Biochemist: Our starting design is a nanobody against an antibiotic biosynthesis monooxygenase.

Target: MIDRIWHGWTTRENADEYERLLREEILPSFADADNDGYRGARILRREADADEVEFVTILRFDSVESVKRFAGEEYRDAHVPDAAREVLKRYDDRARHYEVREEREY

Starting binder: QLQLVESGGGLVQAGGSMRLSCAASGTISPFVMGWHRQAPGKQRELVAKIFADRPRYDDSVKGRFTISRDNTKNTVYLQMNSLKVEDTAVYYCAAWPVFRPEPDYWGQGTQVTVSS

Modelled complex:
Amino acid sequence: MIDRIWHGWTTRENADEYERLLREEILPSFADADNDGYRGARILRREADADEVEFVTILRFDSVESVKRFAGEEYRDAHVPDAAREVLKRYDDRARHYEVREEREY
Amino acid sequence: QLQLVESGGGLVQAGGSMRLSCAASGTISPFVMGWHRQAPGKQRELVAKIFADRPRYDDSVKGRFTISRDNTKNTVYLQMNSLKVEDTAVYYCAAWPVFRPEPDYWGQGTQVTVSS
Repeated sequence: MIDRIWHGWTTRENADEYERLLREEILPSFADADNDGYRGARILRREADADEVEFVTILRFDSVESVKRFAGEEYRDAHVPDAAREVLKRYDDRARHYEVREEREY
Repeated sequence: QLQLVESGGGLVQAGGSMRLSCAASGTISPFVMGWHRQAPGKQRELVAKIFADRPRYDDSVKGRFTISRDNTKNTVYLQMNSLKVEDTAVYYCAAWPVFRPEPDYWGQGTQVTVSS
């Protein structure tokens, strides 16, 4: 299991629209695409200091091969959709990939 | 596997109008849908794309071309007005998931020829 983690920041004014865009347009497009080995998503939101709201997108995959099917051979590079670029203040150029070593649910 | 089939191309005089259609074999709503063109001796270039209700255009076609989609018919359109000889090209319908930088699916193309 691989978690693909990416960070983006909005202004407070744009935060609700970016969250709506993620929930209603972007994440559904990931689920409806033929992405063999894509397992799920989690969106995290945090009010930061100043005029920033931080969003973390956590996508789960079976393997790096599944990540490559999703993102292409240069899978560490983040492609930011135009609609997201319009509401994001800043964002990471790259996504980080983590091997999931343990997961517990209580 | 999404299949894309273009139609509506042909010969048109400069200043004229033409509408291209792209029929998809399945649901298009999760995809970015786009039109690219390839003139003789040139590389294929993006002309227009649309995600949800958000169209984008190459500067060379702004104000002349309009992309639209009908998700209930799984069809994408390119309305081309005020056509110029330099618009002569093979036009390709394309589709890709919004997270991908480049198209995953391509149609076979339809020839548009603009005569003076």

How does it sit?

Structural biologist: All structures and outcomes here are computed, not measured. Numbering is sequential along each chain, without an antibody scheme. In CDR1, Pro30 rests against target Ser29 and Asp32. In CDR2, Phe51 lies on the target helix bearing Glu25 and Ser29, while binder Lys49, Arg54 and Arg56 form salt bridges. CDR3 sets Phe99 against target Phe30 and Phe70, and its Arg100 hydrogen-bonds to the target backbone.

Biochemist: Do the binder replacements Phe51Val and Phe99Asn together hurt or help binding?

Structural biologist: They are predicted to hurt badly. Two contacting rings disappear, and the variant cannot be placed reliably. Lost hydrophobic surface is a plausible cause, though neither replacement can be singled out.

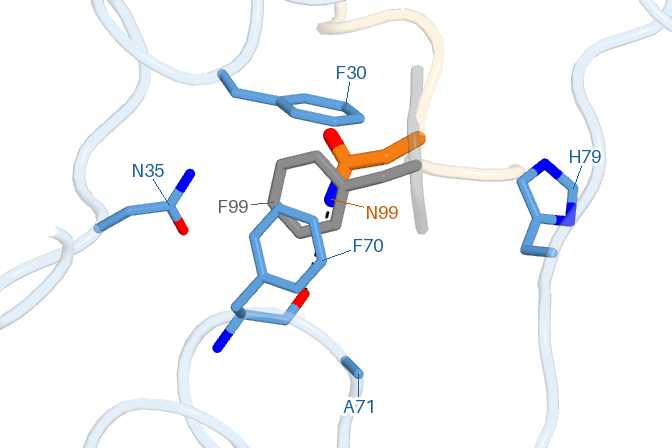
Phe99Asn near target Phe30 and Phe70, with the old side chain gray, the new one orange and target residues blue. Dashes in these pictures mark polar contacts in a single prediction; the text goes by what most predictions agree on, which may be fewer bonds.

Biochemist: How do Pro97Lys and Phe99Trp affect recognition?

Structural biologist: Predicted recognition improves. Pro97 only grazes target Ala33, whereas lysine hydrogen-bonds to target Asn35 and the backbone of Asp34 and Arg69. Tryptophan keeps both aromatic partners, reaches target Ser29 and Asn35, and bonds to the Phe70 backbone. Both add hydrogen-bond donors, which may explain the gain. This becomes the reference, the design to beat.

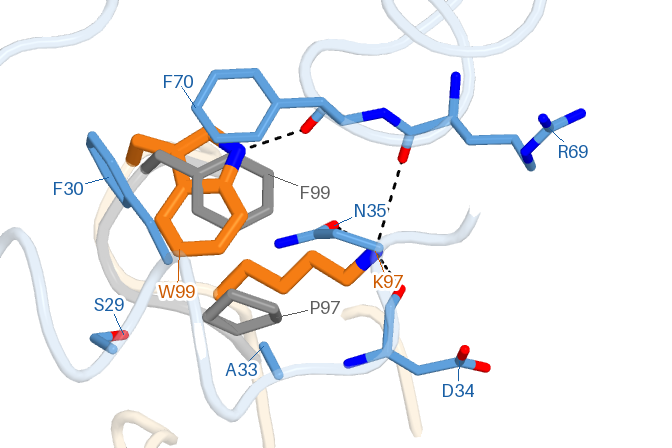
Pro97Lys and Phe99Trp with target Phe30, Asp34, Asn35, Arg69 and Phe70.

Biochemist: After Pro30Thr, does it bind more or less avidly?

Structural biologist: Far less avidly, the prediction suggests. Threonine still touches target Ser29 and Asp32 but loses proline's Ala33 contact and backbone hydrogen bond to Ser29. Binder Lys97 also loses its bonds to target Asp34 and Asn35. Proline's rigidity may hold this edge in register.

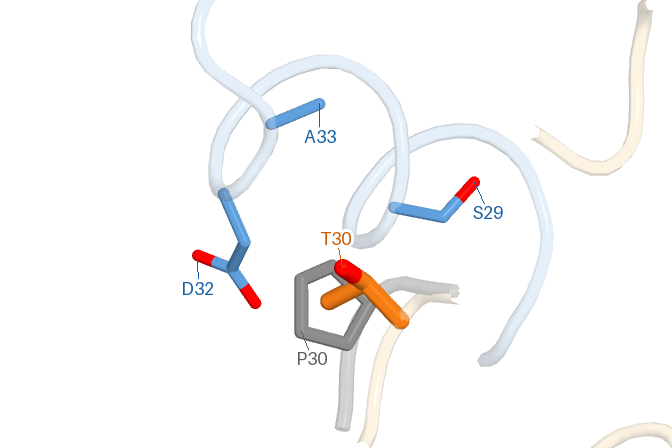
Pro30Thr beside target Ser29, Asp32 and Ala33.

Biochemist: Phe51Leu with Arg54Lys: keep or toss?

Structural biologist: Toss; modelled binding worsens sharply, with no dependable placement. In the reference, Phe51 covers target Glu25 and Ser29, and Arg54 pairs with target Glu17 and Glu25. Preserving hydrophobicity and charge seems insufficient, so shape may matter.

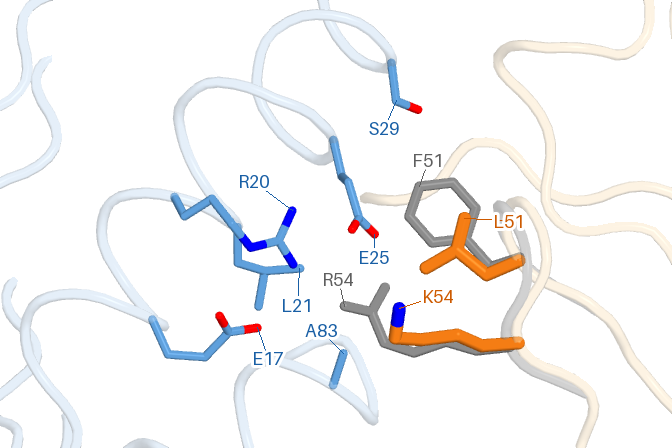
Phe51Leu and Arg54Lys laid onto the reference pose, near target Glu17, Glu25 and Ser29.

Biochemist: With Arg54His and Trp99Asp, is binding increased, decreased or unchanged?

Structural biologist: Decreased, by prediction. Histidine trades arginine's salt bridges for a hydrogen bond to target Glu25. Aspartate leaves the target's aromatic patch for Pro81 and approaches target Asp82, where like charges probably repel.

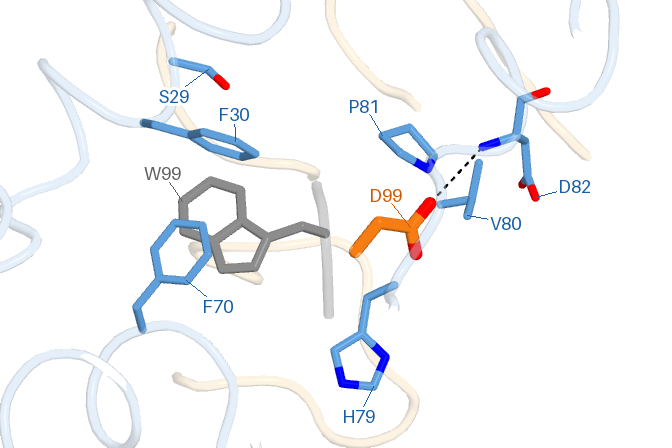
Trp99Asp among target Phe30, Phe70, Pro81 and Asp82.

Biochemist: Do Pro30Leu and Arg56Met hurt or help?

Structural biologist: They hurt predicted binding. Leucine contacts target Pro28 and Ser29 instead of Asp32 and Ala33, and the backbone bond to Ser29 goes. Methionine touches target Asp82 but, being uncharged, cannot keep arginine's salt bridge to target Glu86.

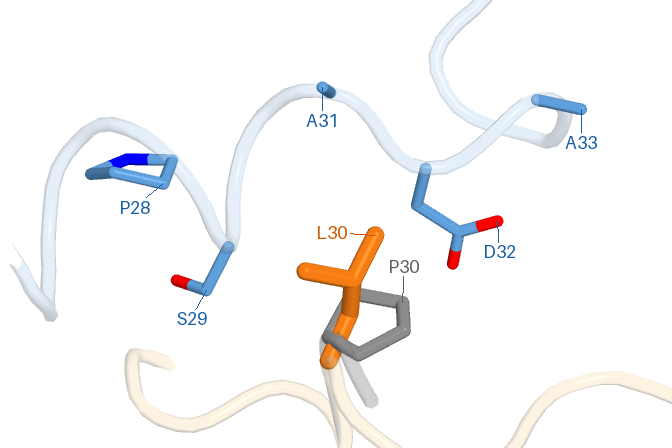
Pro30Leu with target Pro28, Ser29, Asp32 and Ala33.

Biochemist: Help me understand what Phe31Val with Phe51Tyr does to recognition.

Structural biologist: Computed recognition suffers greatly. The original rings meet target Ala33 and the Glu25 helix, respectively. Valine shortens one side chain and tyrosine adds a hydroxyl to the other, but without a trustworthy pose the cause stays open.

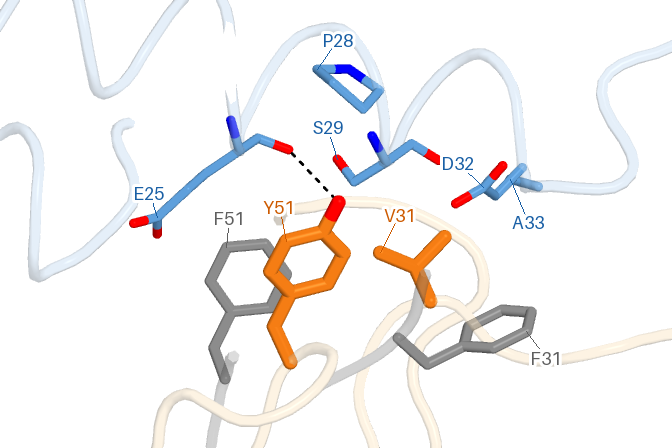
Phe31Val and Phe51Tyr near target Glu25, Ser29 and Ala33.

Biochemist: Is binding more or less avid after Phe31Val and Arg100Val?

Structural biologist: Much less avid in the model, which finds no convincing arrangement. Phe31 normally touches target Ala33, while Arg100 bonds to the backbone of target Arg69 and Phe70. Valine has neither their reach nor a side-chain donor, so either replacement could be responsible.

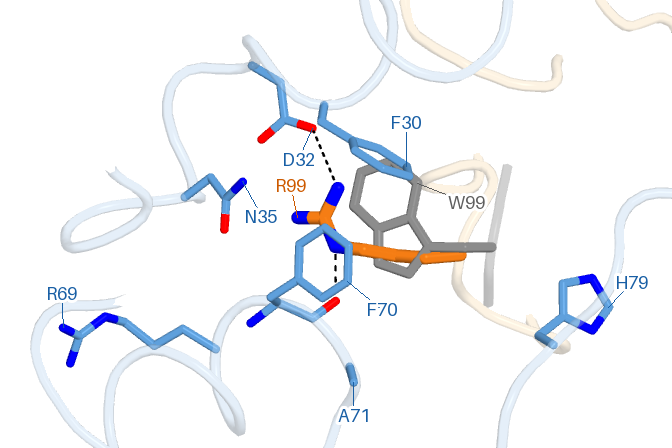
Trp99Arg beside target Phe30 and Phe70.

Biochemist: Set that pair aside for a moment and take Trp99Arg first: keep or toss?

Structural biologist: Toss; predicted binding worsens. Arginine still lies against target Phe30 and Phe70 but loses tryptophan's contacts with target Ser29 and Asn35 and its bond to the Phe70 backbone. A charge may suit this aromatic patch poorly.

Biochemist: Returning to Phe31Val with Arg100Val, how would you classify binding?

Structural biologist: Greatly decreased, by prediction, so the reference keeps both Phe31 and Arg100.

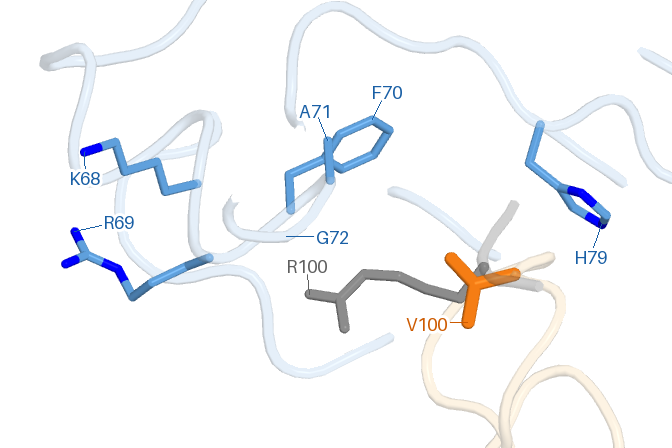
Arg100Val laid onto the reference pose, near target Arg69, Phe70 and Ala71.

Biochemist: And Arg100Glu alone: increased, decreased or unchanged?

Structural biologist: Predicted binding is greatly decreased, and no reliable pose emerges. Glutamate's side chain cannot donate arginine's hydrogen bonds to the backbone of target Arg69 and Phe70. The carbonyls at that helix end probably favor a positive donor.

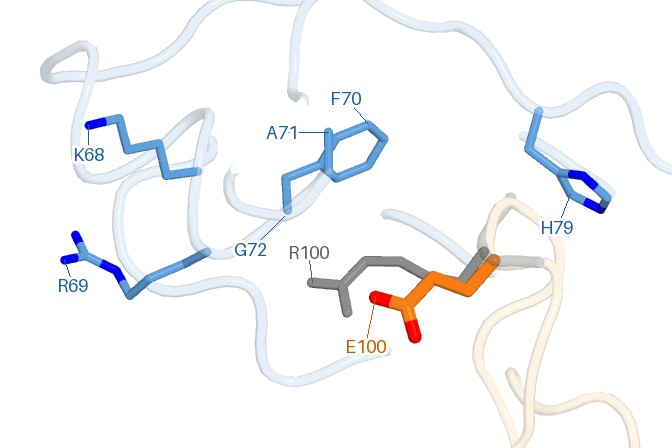
Arg100Glu with target Lys68, Arg69, Phe70 and Ala71.

Biochemist: Say whether Phe51Asn with Arg56Asn hurts or helps.

Structural biologist: It hurts modelled binding severely, leaving the placement uncertain. Short, neutral asparagine seems a poor substitute for a ring against target Glu25 and Ser29, or for a salt bridge to target Glu86.

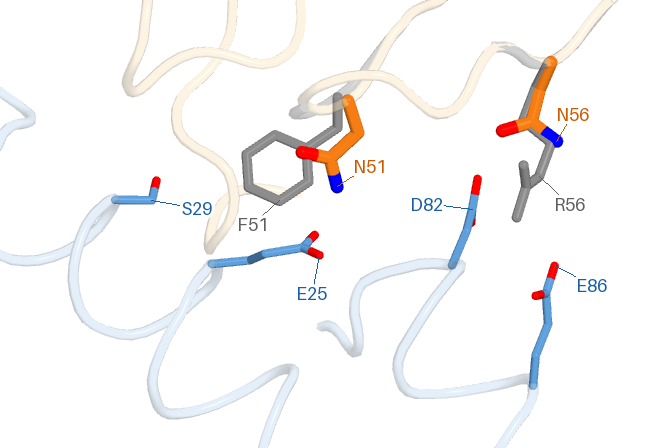
Phe51Asn and Arg56Asn laid onto the reference pose, near target Glu25, Ser29 and Glu86.

Biochemist: What happens to recognition with Val98Ile and Arg100Asn?

Structural biologist: It is expected to suffer greatly, and no credible complex forms in the model. Isoleucine adds bulk where valine meets target Pro81. Asparagine may be too short for arginine's bonds to the target backbone, consistent with the other Arg100 replacements.

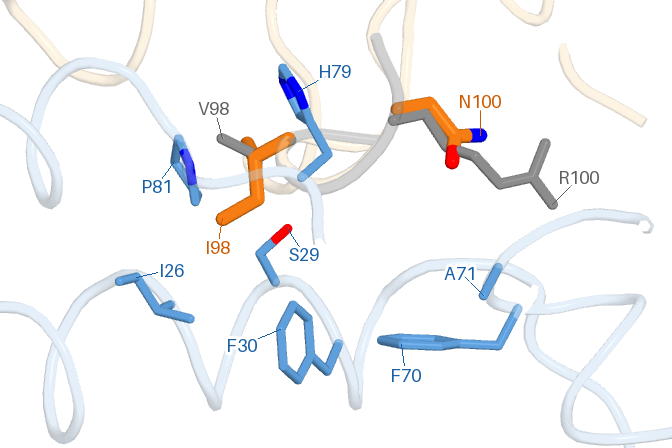
Val98Ile and Arg100Asn among target Phe30, Phe70, Ala71 and Pro81.

Biochemist: After Arg54Leu and Pro101Gly, is binding more or less avid?

Structural biologist: Far less avid, by prediction, with no settled pose. Leucine cannot pair with target Glu17 or Glu25 as arginine does. Glycine removes the ring resting on target His79 and may loosen CDR3.

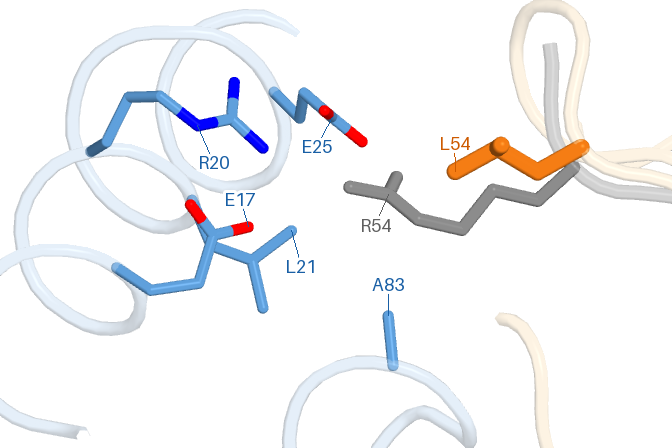
Arg54Leu laid onto the reference pose, near target Glu17, Arg20 and Glu25.

Biochemist: Phe31Leu with Lys49Ala: keep or toss?

Structural biologist: Toss; computed binding is far worse. Alanine loses lysine's salt bridge to target Asp82, and leucine meets target Ile26 instead of Ala33. The pose shifts, and binder Pro30 loses its usual contacts, suggesting that one or both original residues set the orientation.

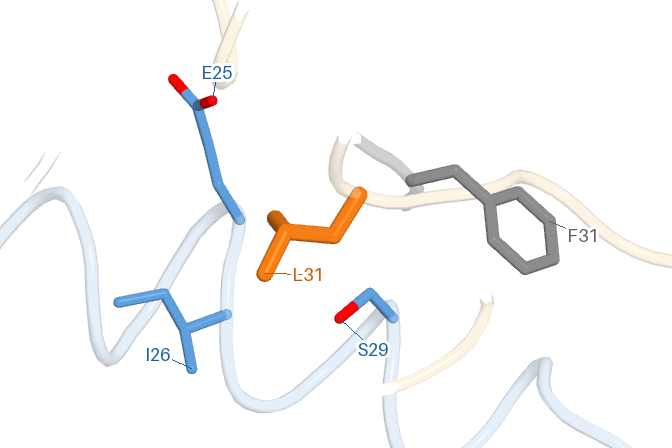
Phe31Leu near target Glu25, Ile26 and Ser29, with the old binder laid onto the new pose.

Biochemist: Classify the effect of Trp99Ser with Tyr105Lys on binding.

Structural biologist: Increased, in the prediction. Serine gives up much of tryptophan's surface but retains the contact and backbone bond with target Phe70, while binder Val98 now reaches target Phe30. Tyr105 only skims target Asp34, and lysine finds no steady partner, so the contacts don't say which replacement helps. Both enter the reference.

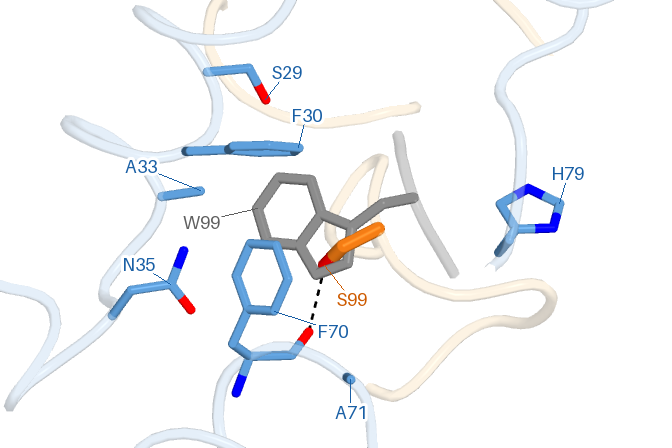
Trp99Ser with target Phe30, Asn35 and Phe70.

Biochemist: Do Arg56Lys and Arg100Ser hurt or help?

Structural biologist: They are predicted to hurt. Lysine keeps the salt bridge to target Asp82 but not Glu86. Arg100 here bonds to the backbone of target Lys68 and Arg69, whereas serine merely brushes target His79. Shorter reach may be the problem at both positions.

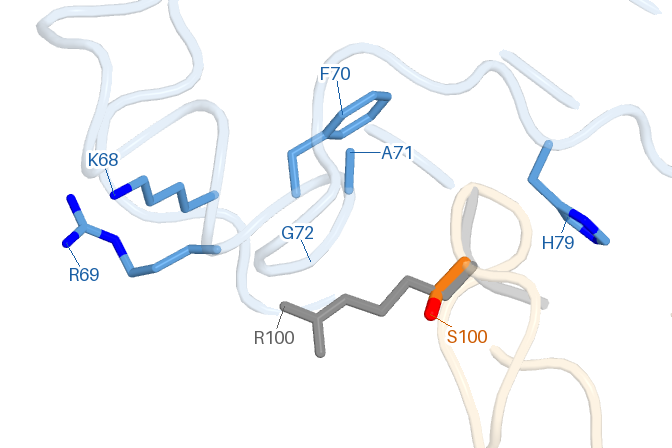
Arg100Ser near target Lys68, Arg69 and His79.

Biochemist: I wonder how Arg54His alone affects recognition.

Structural biologist: Modelled recognition improves, making this the reference. Histidine swaps the salt bridge with target Glu25 for a hydrogen bond, keeps the Ala83 contact and probably relieves repulsion from target Arg20. Binder Phe51 also gains target Ile26. This points to Trp99Asp as the likely liability in the earlier pairing.

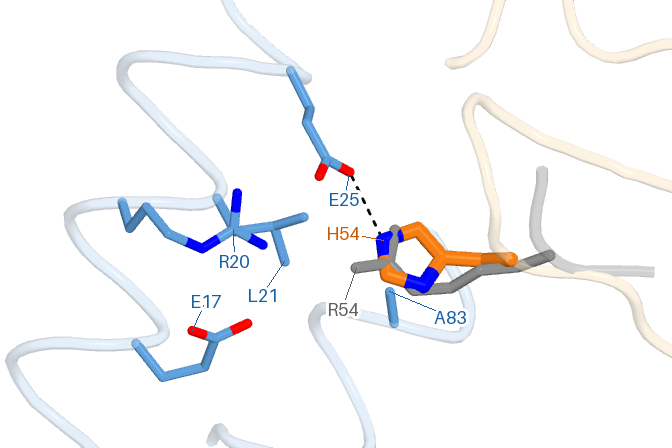
Arg54His among target Arg20, Glu25 and Ala83.

Biochemist: After Phe31Tyr and Arg56Tyr, does it bind more or less avidly?

Structural biologist: Apparently neither; predicted binding is about the same, so the reference stands. Tyr31 keeps target Ala33 and adds a bond to the Asp34 backbone. Tyr56 loses the salt bridge to target Glu86 and hardly reaches Asp82. Gain and loss may cancel.

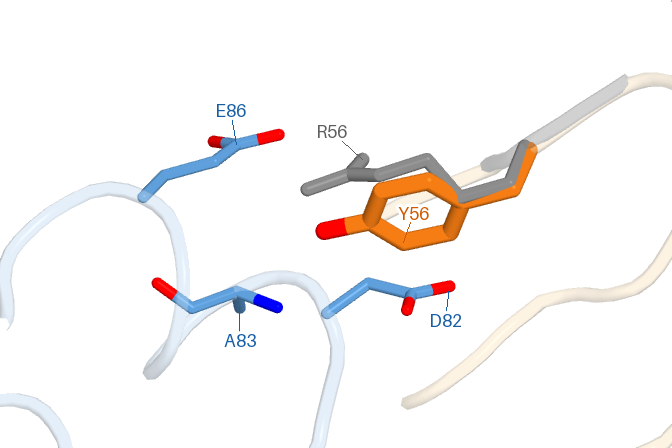
Arg56Tyr beside target Asp82, Ala83 and Glu86.

Biochemist: Which design comes out best?

Structural biologist: The one carrying Arg54His, Pro97Lys, Phe99Ser and Tyr105Lys. It is predicted to bind far better than the start, with a confidently modelled interface.

Its sequence: QLQLVESGGGLVQAGGSMRLSCAASGTISPFVMGWHRQAPGKQRELVAKIFADHPRYDDSVKGRFTISRDNTKNTVYLQMNSLKVEDTAVYYCAAWKVSRPEPDKWGQGTQVTVSS

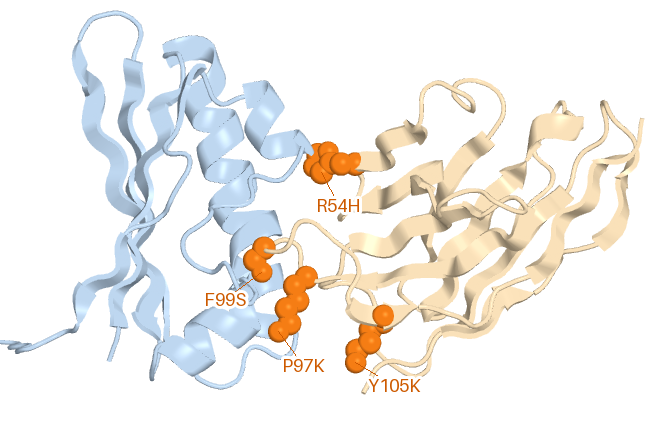
The whole complex, with the target pale blue, the binder pale orange and side chains that differ from the start as orange spheres.

Biochemist: What does this target want from a binder?

Structural biologist: The predictions favor long, positive hydrogen-bond donors at binder positions 97 and 100, reaching the target backbone around Asp34 and Arg69. Position 99 seems best neutral and able to bond to the target's Phe70 backbone, with bulk optional. At 54, they favor histidine, which engages target Glu25 without putting a full charge beside target Arg20.

They also favor keeping binder Pro30 and, on evidence from paired replacements only, Phe51 against the target helix, an aromatic ring at 31, and Lys49 facing target Asp82. Binder Arg56 appears more negotiable. They argue against a charge at 99, shortening Arg100 or reversing its charge, and giving up the proline at 30.